A tyrosine in a loop was the most distinctive residue of this site on a bacterial acetyltransferase. Nearby lay strands bearing isoleucines and a serine, and a loop rich in acidic side chains.

Target sequence: MNDLTCTIPVLETERLILSAHRKTDHKDVAALWADRTVTHYIMAGQRSTSRDSWMRMLSYLGLWPLLGYGYWAVRDKRTGRYMGDIGFADFYRELDTDISQYPEAGWVFAPWAQGQGYAGEALDAILSWLKNVRGINECVCIISPDNQPSVNLAERHGFRQKEILGMDYKSVILYHLTID

Starting design, a 68-residue minibinder: RKFTPEEREHIEALNLLSDLVNRLDAADDDDRAFYEAAIDAVLEHLERNAKKYGPSALRVVRRYRRRR

This is the structural model for those sequences.
Amino acid sequence: MNDLTCTIPVLETERLILSAHRKTDHKDVAALWADRTVTHYIMAGQRSTSRDSWMRMLSYLGLWPLLGYGYWAVRDKRTGRYMGDIGFADFYRELDTDISQYPEAGWVFAPWAQGQGYAGEALDAILSWLKNVRGINECVCIISPDNQPSVNLAERHGFRQKEILGMDYKSVILYHLTID
Amino acid sequence: RKFTPEEREHIEALNLLSDLVNRLDAADDDDRAFYEAAIDAVLEHLERNAKKYGPSALRVVRRYRRRR
């Protein structure tokens, strides 16, 4: 699967286009990851620099040829406006349990895009793609216990709590999903 | 999502451990022994309660001890 010429798929939903990150997304990705409310639950509140966000975009693109899955930029179908990132990765986390056998789902959405069902719509699309195109029917996600919106989103999509773990000793919840 | 009392204890112990490790990493030589002792107490708590917290509690303890 790790074809160096692989094309990152484009997914279309009712309201969204999910497509590859482009160089021109850097400003919007940097703004997203510099937002204190966005980073509150993810980076222990640590905001990303513009360079951190550039490196993040490069890593998102690098997942695809190495893993055969990766991250998409989430865009409003009508306006093209960037609203967040969603996808599957292997981040080589040093956890107290080995999750490397499963794609790790993750999502980050801009504050203006929250509370409108966009994350759920995007998650439905990527889970369907993972199963129907890649033939992979299991994935995990890792969520801070105080990130109630993400906990609710995961649980609504059938993710079930598997374990409480320490990630750099700090508590996180490991969730697992079998995609039906 | 509601956590059980046992889950809350586990979460709180891990978060305390994380905070103490960060404080130790930033500490002057004079303060290191205090933070090391506090960390040891949390690790002992995790070990003592591993049956109700699950195997990840022991894995966290072993991970810390291998690094120190």

The binder's first helix lay along the target from Pro145 and Ile164 to that tyrosine, Tyr169, while its third helix faced Glu94, Asp96 and Glu163. All structures and outcomes here were computed, and none was checked by experiment. Each design was compared with the parent sequence, meaning the best one so far.

## Design 1: Arg63Gln

Arg63Gln was predicted to be tolerated, with no real gain, so the parent sequence stayed. In the third helix, arginine had formed salt bridges with the target's Glu94 and Asp96. Glutamine rested against Tyr169 instead, and binder Ser56 gained contact with target Leu165, perhaps offsetting the lost charge pairing.

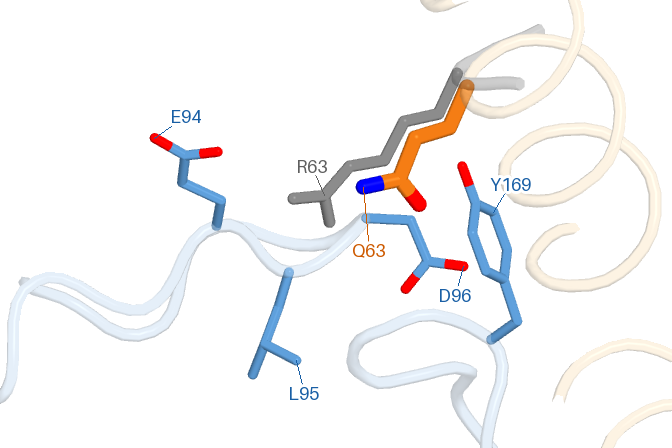
Arg63Gln near Glu94, Asp96 and Tyr169, with the old side chain gray, the new one orange and target residues blue. In every panel, a dashed line is a polar contact in that particular model; a bond that most other predictions lack is treated as absent in the text.

## Design 2: His10Gln and Arg63Lys

Together, His10Gln and Arg63Lys were predicted to be damaging. No reliable pose emerged. Lysine kept the positive charge, so losing the first-helix histidine's contact with target Ile164 may have mattered, but the changes were not separated.

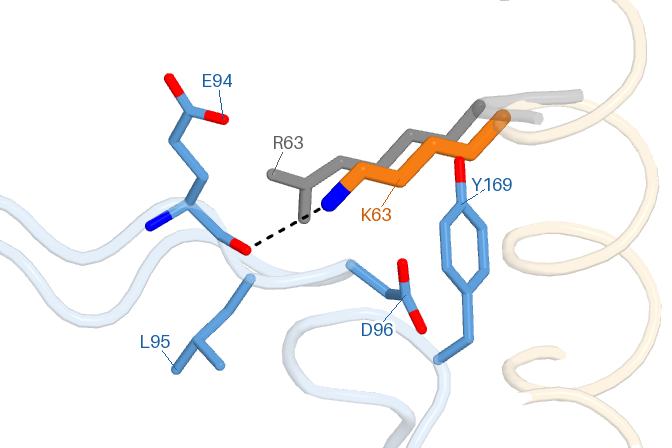
Arg63Lys beside the target's Glu94, Asp96 and Tyr169.

## Design 3: Ile11Ser and Arg59Glu

Ile11Ser with Arg59Glu was predicted to destabilize the complex severely, leaving its arrangement uncertain. Ile11 had nestled against the target's Pro145, Ile164 and Ser171, and Arg59 had paired with Glu163. Serine offered little nonpolar surface, and glutamate brought negative charge to an acidic patch. Either could have been responsible.

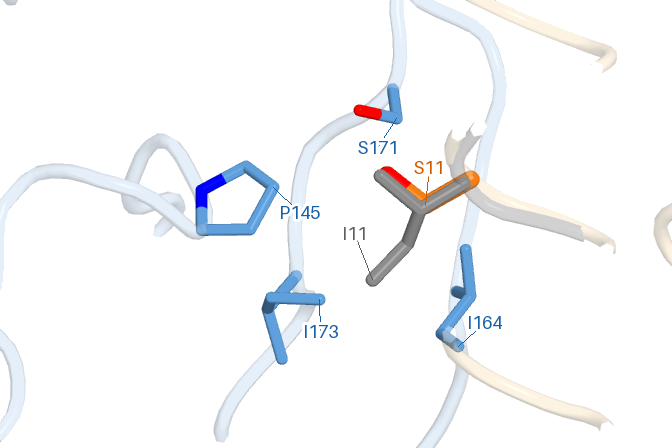
Ile11Ser overlaid on the earlier pose, with target Pro145, Ile164 and Ser171.

## Design 4: Ile11Tyr

On its own, Ile11Tyr was predicted to be highly damaging. The binder could not be placed with confidence, which suggested that the space between the target's Pro145 and Ile164 suited a compact aliphatic group better than a large ring.

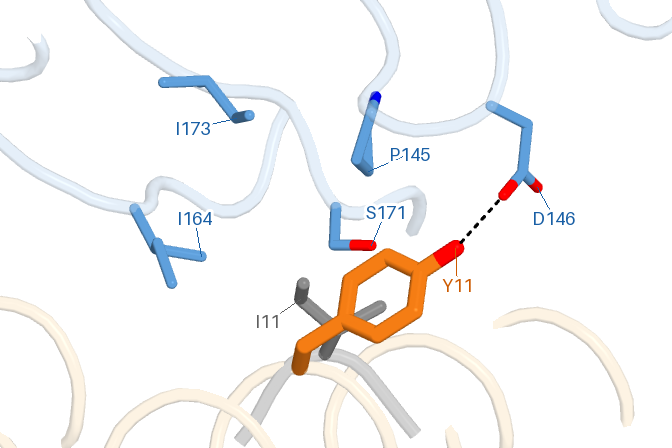
Ile11Tyr among the target's Pro145, Ile164 and Ser171.

## Design 5: Phe3Glu and Leu14Asp

Phe3Glu and Leu14Asp were predicted to destabilize the complex greatly, and gave no dependable pose. Phe3, in the binder's opening loop, had covered target Pro145 and Ile173, while Leu14 had lain against Gly166 and Ser171. Both changes put charge where nonpolar groups had fitted, probably at a cost in shedding water.

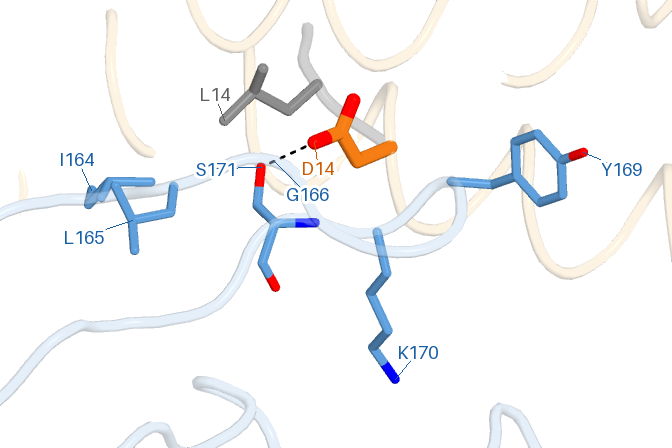
Leu14Asp facing the target's Gly166 and Ser171.

## Design 6: Arg1Gly and Phe3Trp

The combination of Arg1Gly and Phe3Trp was predicted to be advantageous, and became the parent sequence. Glycine gave up arginine's salt bridge to target Glu155 and its hydrogen bond to Gln161. Tryptophan still covered Pro145 and Ile173 and added a hydrogen bond to the Pro145 backbone, something phenylalanine's ring could not donate. That was a plausible source of the gain, though neither change was tested alone.

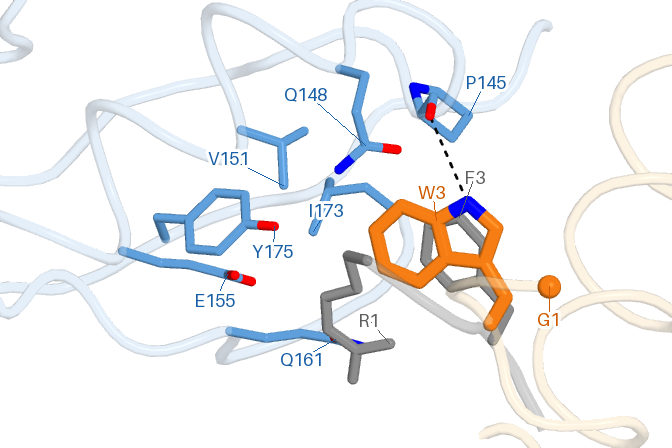
Phe3Trp and Arg1Gly near target Pro145, Glu155, Gln161 and Ile173.

## Design 7: Asn15Asp and Ala41Glu

Asn15Asp with Ala41Glu was predicted to stabilize the complex, and both were carried forward. Like asparagine, the first-helix aspartate hydrogen-bonded to target Ser171, including its backbone. Position 41, in the second helix, made no lasting target contact before or after. Negative charge near target Lys170 may have helped, but the unchanged contacts did not explain the gain.

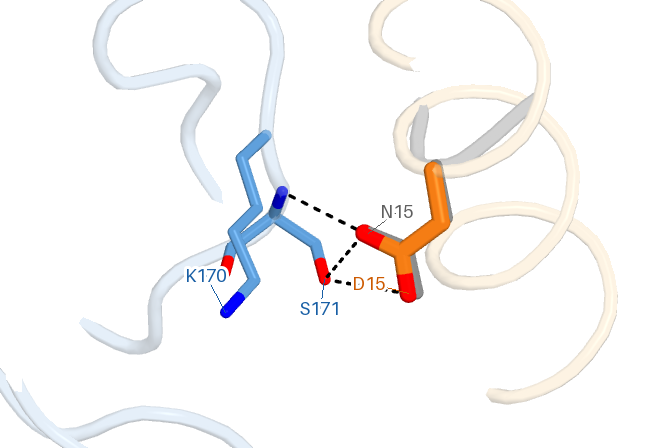
Asn15Asp next to the target's Lys170 and Ser171.

## Design 8: Ser56Tyr

The single change Ser56Tyr was predicted to be severely damaging. This third-helix serine had sat against target Glu163 and hydrogen-bonded to the Ile164 backbone. Tyrosine yielded no trustworthy pose, probably because its hydroxyl came on a ring too bulky for so close an approach.

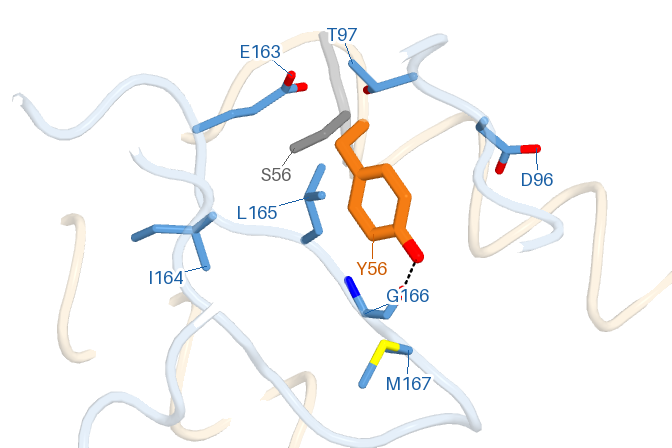
Ser56Tyr beside the target's Glu163, Ile164 and Leu165.

## Design 9: Glu7Thr and Ser56Lys

Pairing Glu7Thr with Ser56Lys was predicted to destabilize the complex sharply. The pose became uncertain. Binder Glu7 had hydrogen-bonded to target Gln161 and touched Ile164, a reach threonine might not match. Lysine may also have crowded the serine's place, despite the nearby acids.

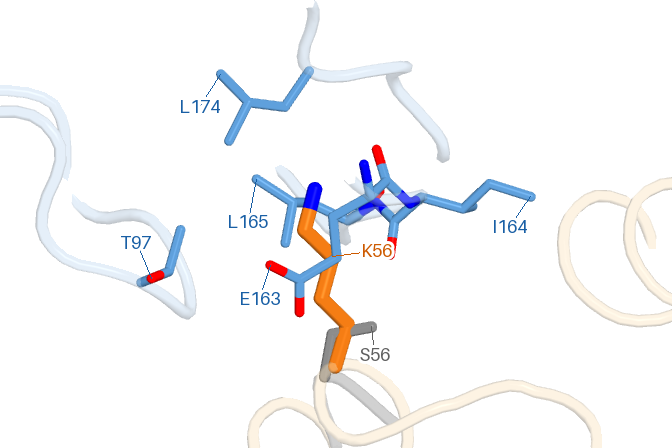
Ser56Lys overlaid on the earlier pose, with target Glu163 and Ile164.

## Design 10: Trp3Gln and Ile11Trp

Trp3Gln and Ile11Trp were jointly predicted to be highly damaging, with no convincing pose. Both original residues had touched target Pro145. The changes removed a ring that had fitted there and added one where the binder's isoleucine probably left too little room.

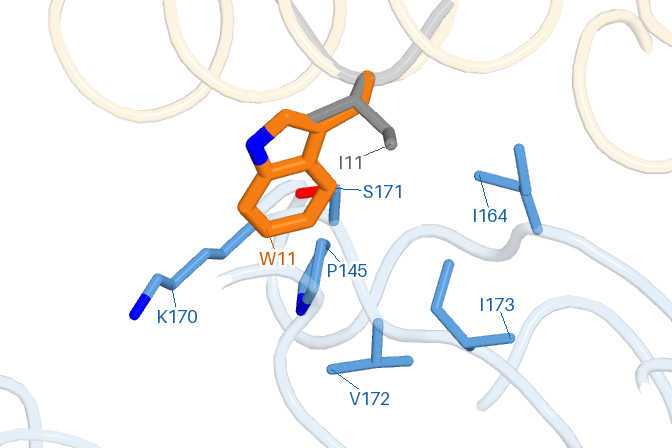
Ile11Trp overlaid on the earlier pose, with target Pro145, Ile164 and Ser171.

## Design 11: Val21Glu and Arg67Lys

Val21Glu with Arg67Lys was predicted to be damaging. Valine had packed against target Tyr169, whereas glutamate only grazed it. Position 67 merely brushed that ring as either arginine or lysine, so lost nonpolar contact at position 21 seemed the likelier cause.

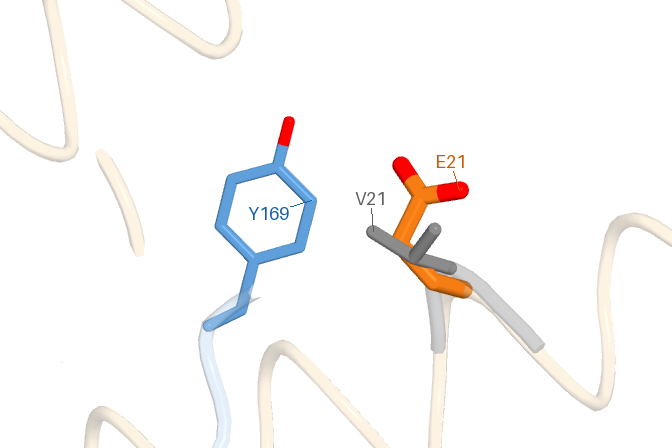
Val21Glu alongside the target's Tyr169.

## Design 12: Asn22Asp and Ser56His

A design carrying Asn22Asp and Ser56His was predicted to destabilize the complex greatly. Its placement was unresolved. Binder Asn22 had made no consistent target contact, so suspicion fell on histidine, another large replacement for the serine beside the target's Ile164 backbone.

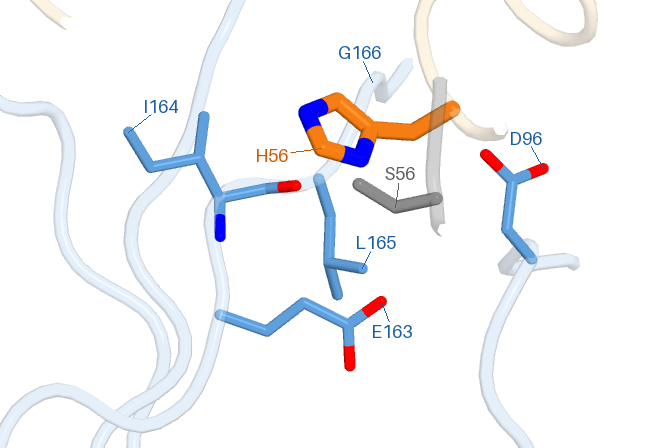
Ser56His near the target's Asp96, Glu163 and Ile164.

## Design 13: Arg63Pro

Arg63Pro was predicted to be severely damaging, and no credible pose remained. In the parent sequence, arginine had paired with target Asp96. Since glutamine had earlier been tolerated without that bridge, proline's tendency to disrupt a helix offered the better explanation.

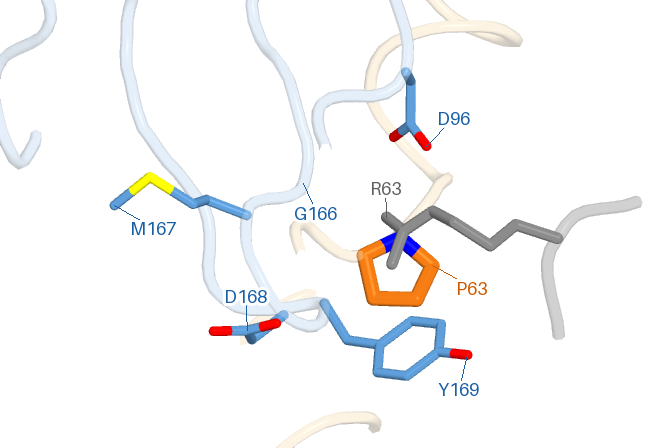
Arg63Pro overlaid on the earlier pose, with target Asp96 and Tyr169.

## Design 14: Ile11Arg

By itself, Ile11Arg was predicted to destabilize the complex severely. The model found no settled pose. A long, charged side chain presumably fitted poorly where isoleucine had met the target's nonpolar Pro145 and Ile164.

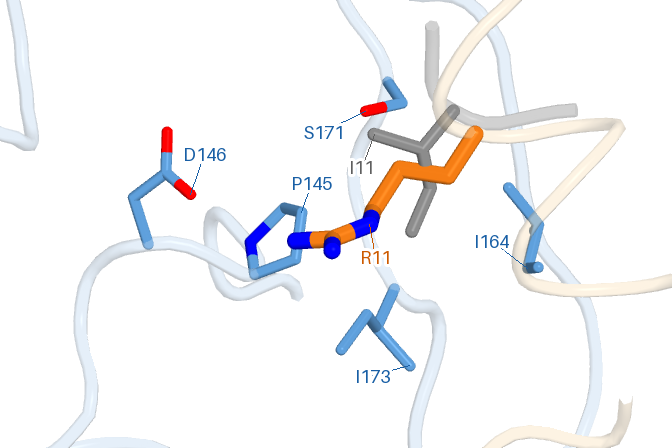
Ile11Arg among the target's Pro145, Asp146 and Ile164.

## Design 15: Ile11Leu and Ser18Ala

Ile11Leu and Ser18Ala, both conservative changes, were predicted to be highly damaging together. Again the pose was unreliable. Leucine kept isoleucine's size but moved its branch, while alanine removed the hydroxyl from a residue touching target Tyr169 and Lys170. Exact shape may have mattered at either position.

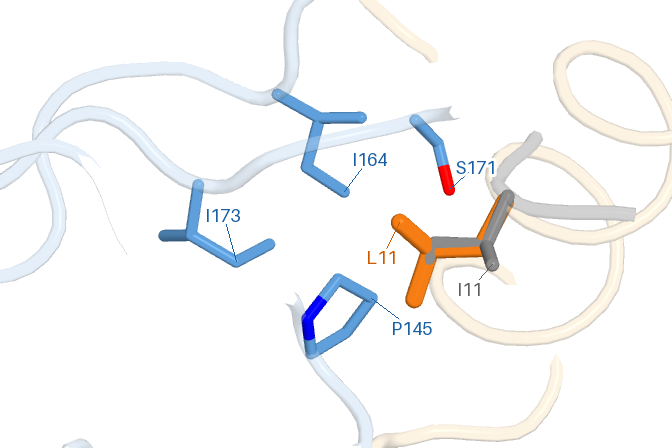
Ile11Leu beside the target's Pro145, Ile164 and Ser171.

## Design 16: Leu17Val and Arg63Asn

Leu17Val with Arg63Asn was predicted to destabilize the complex greatly. Valine still touched target Tyr169, and asparagine replaced the salt bridge to Asp96 with a hydrogen bond. These modest shifts hardly explained so large a loss, although both new residues generally suit helices less well.

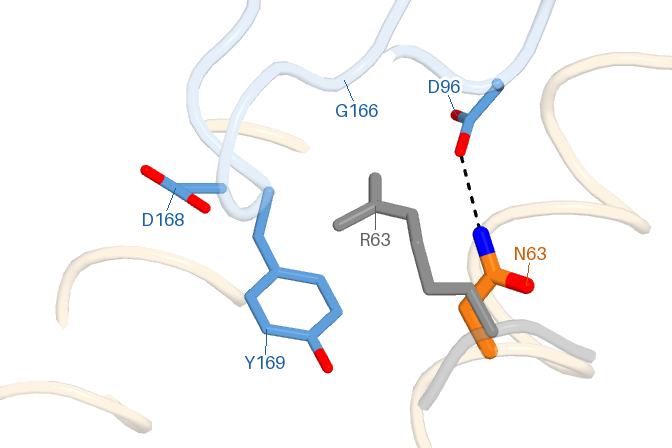
Arg63Asn near the target's Asp96 and Tyr169.

## Design 17: Leu14Asp and Ser18Met

Combining Leu14Asp with Ser18Met was predicted to be severely damaging, leaving no clear pose. Aspartate again removed leucine's nonpolar cover from target Gly166 and Ser171, and methionine may have crowded Tyr169 and Lys170. Neither change was isolated.

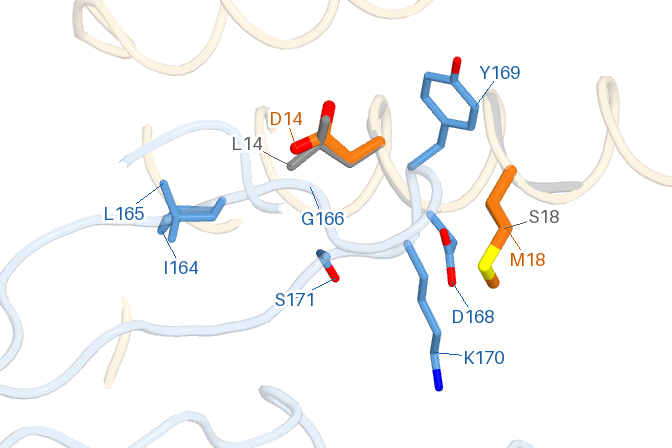
Leu14Asp and Ser18Met overlaid on the earlier pose, with target Gly166, Tyr169, Lys170 and Ser171.

## Design 18: Lys52Arg

Lys52Arg was predicted to be advantageous and was kept. Neither side chain at this second-helix position held a contact with the target, so the interface offered no direct explanation.

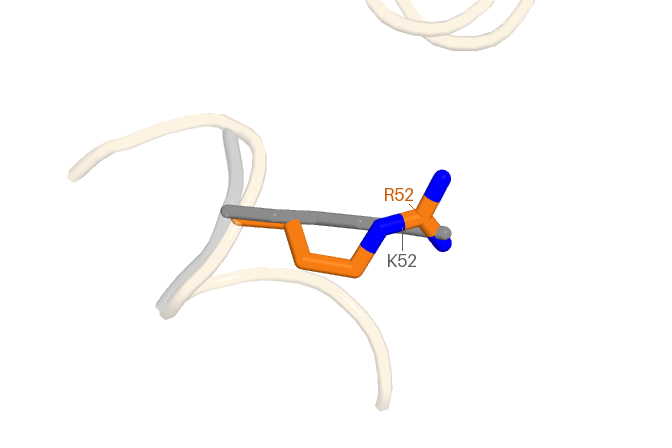
Lys52Arg, with no target residue close enough to be drawn.

## The resulting binder and its target

The best design carried Arg1Gly, Phe3Trp, Asn15Asp, Ala41Glu and Lys52Arg, and was predicted to be far better than the start.

Final sequence: GKWTPEEREHIEALDLLSDLVNRLDAADDDDRAFYEAAIDEVLEHLERNAKRYGPSALRVVRRYRRRR

In its confidently modelled interface, binder Asp15 formed a salt bridge with target Lys170, and binder Lys2 paired with Glu155.

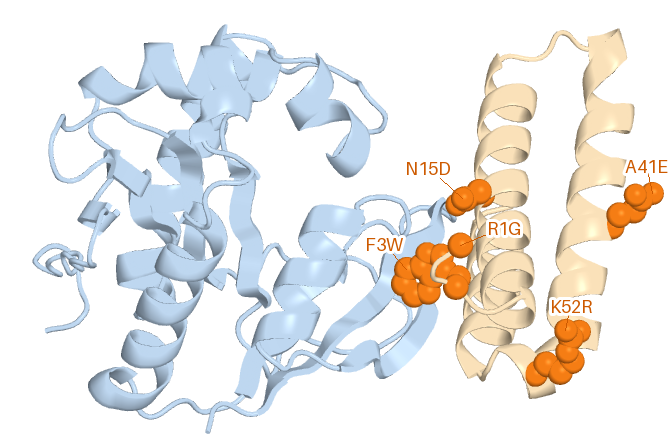
The whole final complex, with the target pale blue, the binder pale orange and changed side chains as orange spheres.

The predictions favored an aromatic residue at binder position 3, with tryptophan able to bond to the target's Pro145 backbone. They favored isoleucine at 11 against Pro145 and Ile164, leucine at 14 over Gly166, and aspartate at 15 beside Lys170 and Ser171. Around target Tyr169, they supported keeping the binder's Leu17, Ser18 and Val21. On the third helix, they favored a small serine at 56 and arginines at 59 and 63 facing the target's acids, although glutamine had been tolerated at 63.

The clearest things to avoid, from single changes, were tyrosine or arginine at 11, tyrosine at 56 and proline at 63. Paired changes also argued, less directly, against acidic residues at 3, 14, 21 and 59.